# A nanobody against tubulin-specific chaperone A

The target is tubulin-specific chaperone A from Heterotrichida, possibly a single domain of it: MDIIYKMEADNKRQLKIKSGVVKRITREHDSYQKEIQKDKDRIEKLRDNNGGEHAIRKQEEVLQETIQMIPNTKKRLQDALEDLCNFMKENDTDQEMISSEEWAESNRIVEQAREVFF

The binder begins as this nanobody of 121 residues: QVQLVESGGGLVQAGGSLRLSCAASGFTISSANGWWYRQAPGKEREWVAAIIKILGMTWYADSVKGRFTISRDNAKNTVYLQMNSLKPEDTAVYYCNVKDFSDPNKVYEYWGQGTQVTVSA

Numbering is sequential along each chain, with no antibody scheme. The site covers helical target residues from P71 to K89, plus R114, F117 and the terminal F118. Binder W35 (CDR1) and W47 (framework) lie against the target's closing phenylalanines. In CDR2, binder K53 forms a salt bridge with target E82, while I54 and L55 rest on target C85. CDR3 reaches target P71, N72, K74, K75 and F117.

All structures and outcomes are computed rather than measured, with each sequence change judged by how a prediction model rates the interface. Every mutant is built from the running best and compared with it.

## CDR2 position 59 and the CDR3 loop

What happens when the starting design takes W59E and P104G? Predicted affinity increases greatly. Binder W59 lay against target R114; the glutamate keeps that contact, adds a salt bridge and reaches target F118, although it sits near the like charge of target E115. G104 gives up the proline's contact with target K75 but keeps the backbone hydrogen bond to target N72. Binder I52 also settles against target F117 and F118. The charge pair may help, but neither mutation is tested alone. Both carry forward in the new running best.

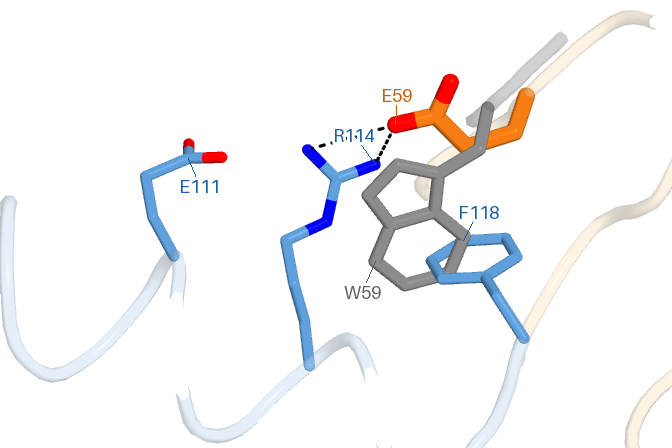
W59E beside target E111, R114 and F118, with the old side chain gray, the new one orange and target residues blue. Here and below, any dashes link polar atoms that lie close in one sampled model; only those that persist from model to model count as bonds in the text.

How do F101Q and G104Y fare in CDR3? The predicted effect is strongly negative, and the model cannot place this mutant with confidence. Binder F101 had rested on target K74 and F117, where a phenyl ring suits both the lysine's hydrocarbon stem and the neighboring ring. Polar glutamine may fill that space poorly, or tyrosine may crowd the approach to target N72.

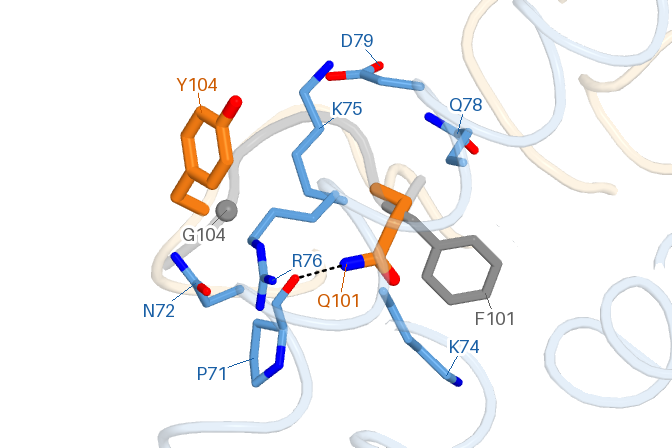
F101Q and G104Y with target P71, N72, K74, K75 and Q78.

What about F101W with G104M? This mutant is far inferior by the computed score. W101 still touches target K74 and F117, and M104 keeps the backbone bond while adding contacts with target N72, K75 and R76. Binder S102 loses its hydrogen bond to target Q78. The extra bulk may strain the loop, but the contacts alone do not explain so large a drop.

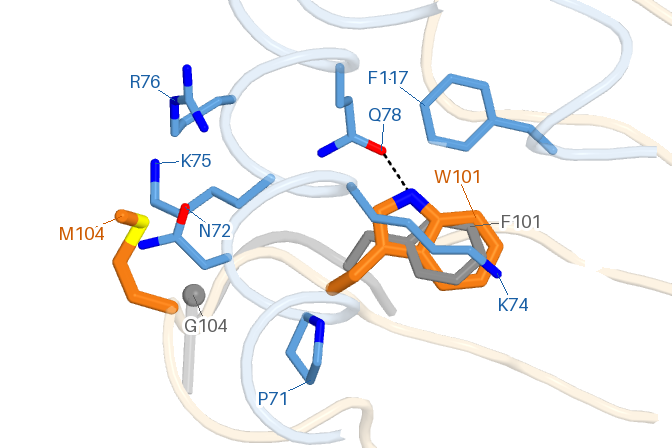
F101W and G104M among target N72, K74, K75, R76 and F117.

Do D103N and G104P make a difference? Predicted affinity is essentially unchanged, so the running best stays. Binder residue 103 only grazes the target in either form. The restored proline keeps the backbone bond and leans on target N72 and K75, while the bond from binder S102 to target Q78 disappears. This suggests that neither that bond nor glycine at 104 is essential.

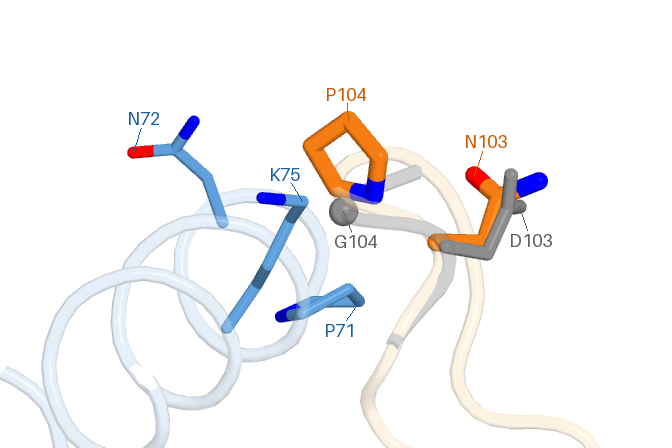
D103N and G104P near target P71, N72 and K75.

## Around target Q78 and C85

What comes of pairing I54L in CDR2 with S102K in CDR3? The pair is expected to reduce affinity sharply, and no reliable binding geometry emerges. Binder I54 had nestled among target Q78, L81, E82, C85 and F117, a spot that leucine's different branching may not fit. Lysine at 102 also replaces a small hydrogen-bonding partner of target Q78 with a long positive side chain, facing a helix that already carries K74 and K75.

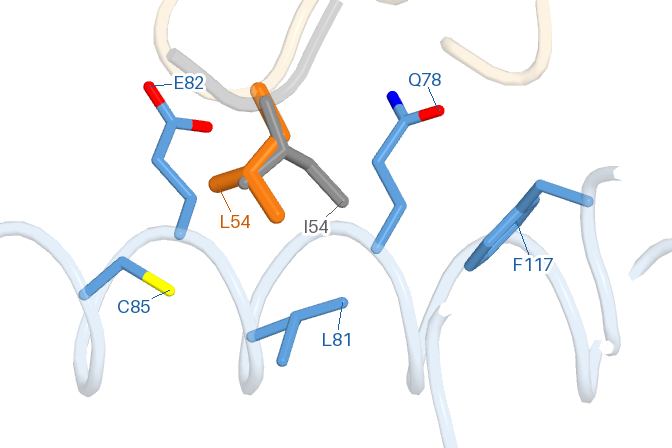
I54L with target Q78, L81, E82, C85 and F117.

And L55I together with D103N? Predicted affinity decreases steeply, leaving the nanobody's position uncertain. Binder L55 had covered target C85, whereas D103 merely brushed target K75. Since D103N was tolerated alongside G104P, suspicion falls on L55I. Isoleucine branches next to the backbone, which may disturb the CDR2 loop or its fit against the cysteine.

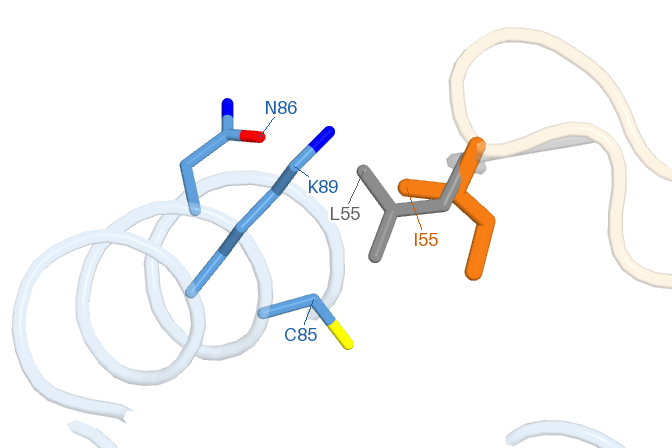
L55I, overlaid on the earlier design's pose, near target C85, N86 and K89.

How does CDR3 respond to F101H and S102P? The effect is predicted to be heavily negative, with no dependable model of the complex. Histidine offers a smaller, more polar ring where binder F101 met target K74 and F117. Proline removes the hydroxyl that bonded to target Q78 and restricts the backbone. Either could unsettle the loop.

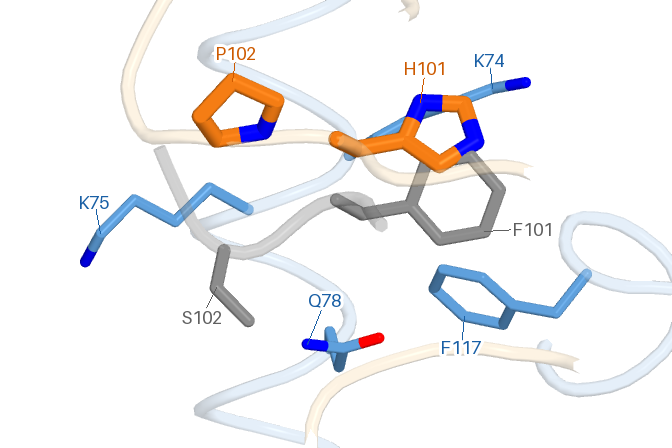
F101H and S102P, overlaid on the earlier design's pose, with target K74, K75, Q78 and F117.

## The target's terminal rings and their surroundings

What do A50M in CDR2 and K106W in CDR3 do? They are expected to reduce affinity substantially, and the predicted placement becomes unreliable. Binder A50 sat against target F118, so a longer methionine may take up room that the ring needs. K106 hardly reached target P71, though a bulky tryptophan there could still reshape CDR3.

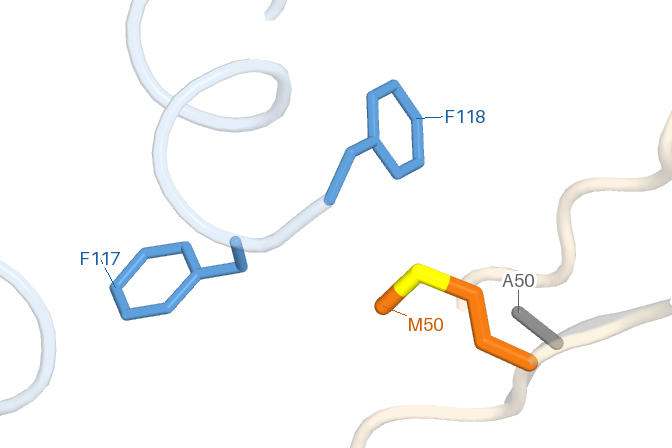
A50M beside target F117 and F118.

Where do I52T and D103E lead? By the score, this mutant is much inferior, and the model finds no convincing arrangement for it. Binder I52 had supplied a nonpolar surface for target F117 and F118, and threonine shrinks that surface and adds a hydroxyl. This seems the likelier cause, since D103E keeps the charge of a residue that only skimmed target K75.

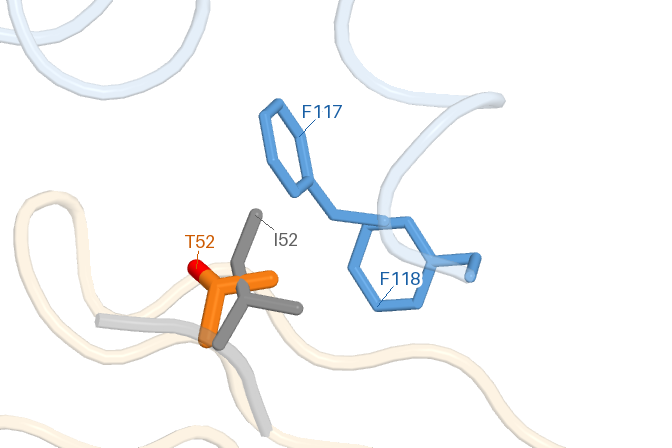
I52T, overlaid on the earlier design's pose, next to target F117 and F118.

What if L55V and F101V come together? Predicted affinity decreases markedly, and the docking is again uncertain. Both mutations shorten hydrophobic binder side chains, one facing target C85 and the other target K74 and F117. Valine may fail to reach those partners, and at 55 it shares the branching near the backbone already suspected with isoleucine.

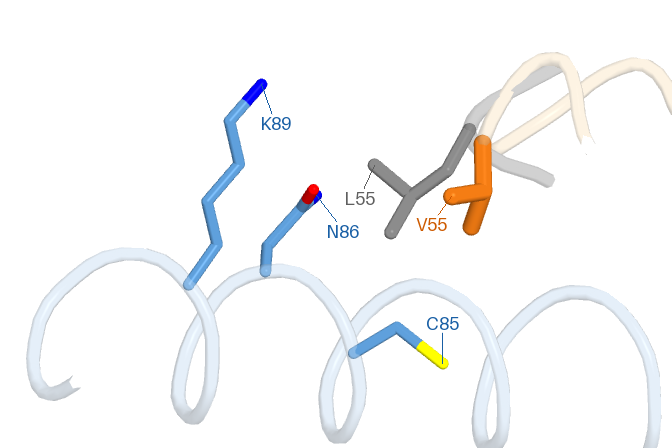
L55V, overlaid on the earlier design's pose, with target C85, N86 and K89.

How does CDR2 take I52F and E59R? The predicted effect is positive. Where binder I52 touched target F117 and F118, F52 meets target R114 and F118, and binder W35 gains contact with both target phenylalanines. R59 trades the salt bridge with target R114 for one with target E115, while staying against R114 despite their like charges. Elsewhere, binder N33 gains a hydrogen bond to target Q78, and I54 withdraws from target Q78 and F117. A fuller aromatic cluster is a plausible reason for the gain, though the charge reversal may contribute. Both mutations enter the running best.

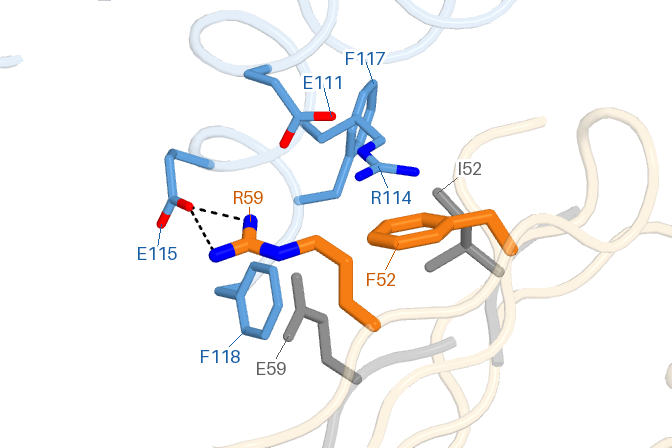
I52F and E59R facing target R114, E115, F117 and F118.

What follows from R59W and G104A? These mutations are expected to enhance affinity, and both carry forward. Restoring tryptophan gives up the salt bridge to target E115 but removes the like-charge pairing with target R114, against which the ring now lies. Binder F52 extends to target F117, and A104 keeps the backbone bond to target N72. A few contacts are lost, including the bond from binder N33 to target Q78. Relief of repulsion or a less floppy CDR3 could account for the improvement.

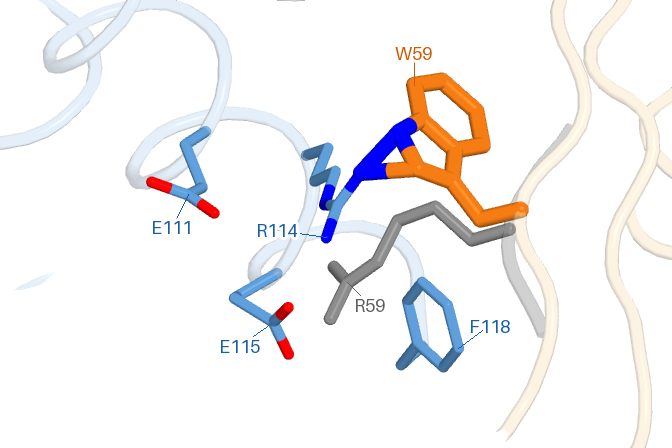
R59W with target E111, R114, E115 and F118.

## Beside target P71

Do K106T and V107L in CDR3 change the picture? Their predicted effect is sharply negative. Binder residue 106 still makes only glancing contact with target P71, while L107 keeps the valine's contact with P71 and adds target K74. Binder N33 and F101 gain contacts with target Q78, but binder K99 loses its hydrogen bond to the backbone of target F118. That loss may matter, and it could stem from either mutation shifting the loop.

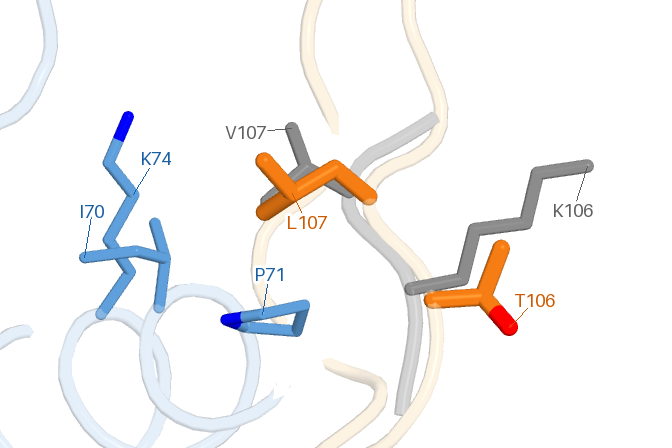
K106T and V107L near target I70, P71 and K74.

## Target L81, C85 and the aromatic cluster

What is the result of I54V with A104G? The predicted effect is neutral, and the running best stands. Binder V54 loses the isoleucine's contact with target L81 but holds on to target E82 and C85. G104 bonds to target N72 just as alanine did. Both positions seem able to spare a carbon, which hints that the earlier gain owed more to R59W than to G104A.

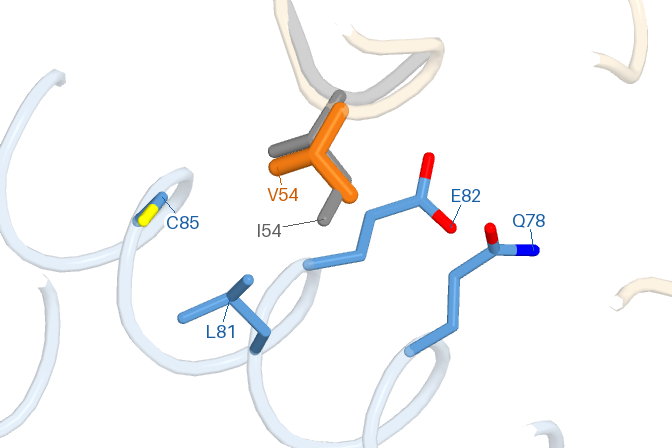
I54V against target Q78, L81, E82 and C85.

And if I54V is combined with W59E? This mutant is about level by the score and is not carried forward. Here binder V54 keeps the isoleucine's contacts with target L81, E82 and C85. E59 forms a salt bridge with target R114 but again approaches the negative charge of target E115. With F52 present, glutamate and tryptophan appear to be comparable partners for the arginine.

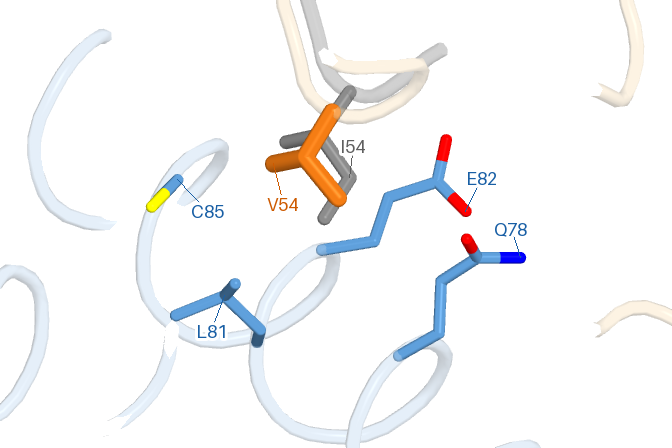
I54V beside target L81, E82 and C85.

How do F52Y and F101R turn out? Predicted affinity decreases by a wide margin, with no trustworthy placement of the binder. Binder F52 had fitted among target R114, F117 and F118, where an added hydroxyl might lack room or a partner. Arginine at 101 would bring a positive charge toward target K74 in place of a nonpolar ring. Their shares of the loss cannot be separated.

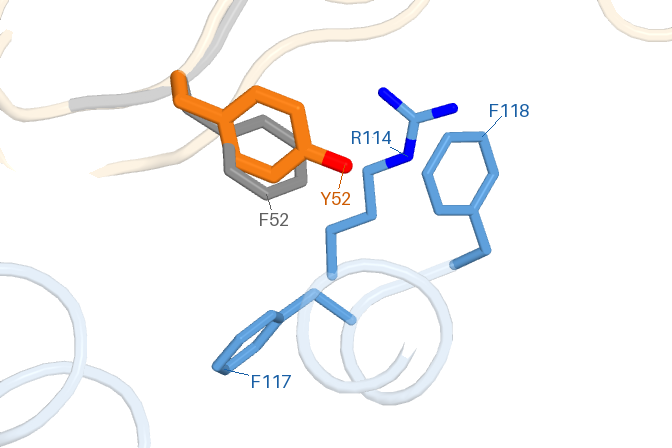
F52Y, overlaid on the earlier design's pose, among target R114, F117 and F118.

## The complete interface

The overall best is the mutant that R59W and G104A produced: QVQLVESGGGLVQAGGSLRLSCAASGFTISSANGWWYRQAPGKEREWVAAIFKILGMTWYADSVKGRFTISRDNAKNTVYLQMNSLKPEDTAVYYCNVKDFSDANKVYEYWGQGTQVTVSA

It is far superior to the start by the computed score, and its interface is predicted with confidence. Because position 59 returns to tryptophan, the net changes are just I52F and P104A.

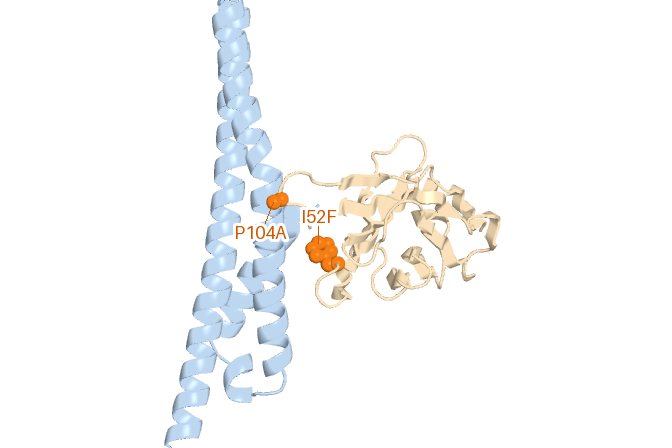
The whole final complex, with the target pale blue, the binder pale orange and side chains that differ from the start as orange spheres.

The predictions favor a nonpolar, largely aromatic cradle for target F117 and F118, built from binder W35, W47, F52 and F101, with a small A50 and a hydrogen bond from K99 to the backbone of target F118. Every mutant that replaces F101 fares far worse, although each also carries a second mutation. Facing target R114, binder position 59 can be tryptophan or glutamate.

Along the target's L81 to C85 stretch, the models favor keeping binder K53 for its salt bridge to target E82, isoleucine or valine at 54, and leucine at 55. Target N72 bonds to the binder's backbone at 104, where alanine, glycine and proline all serve, and binder V107 covers target P71.

With the caution that all mutations come in pairs, the predictions argue against polar replacements at binder 52 and 101, isoleucine or valine at 55, and added bulk at 50, 104 or 107.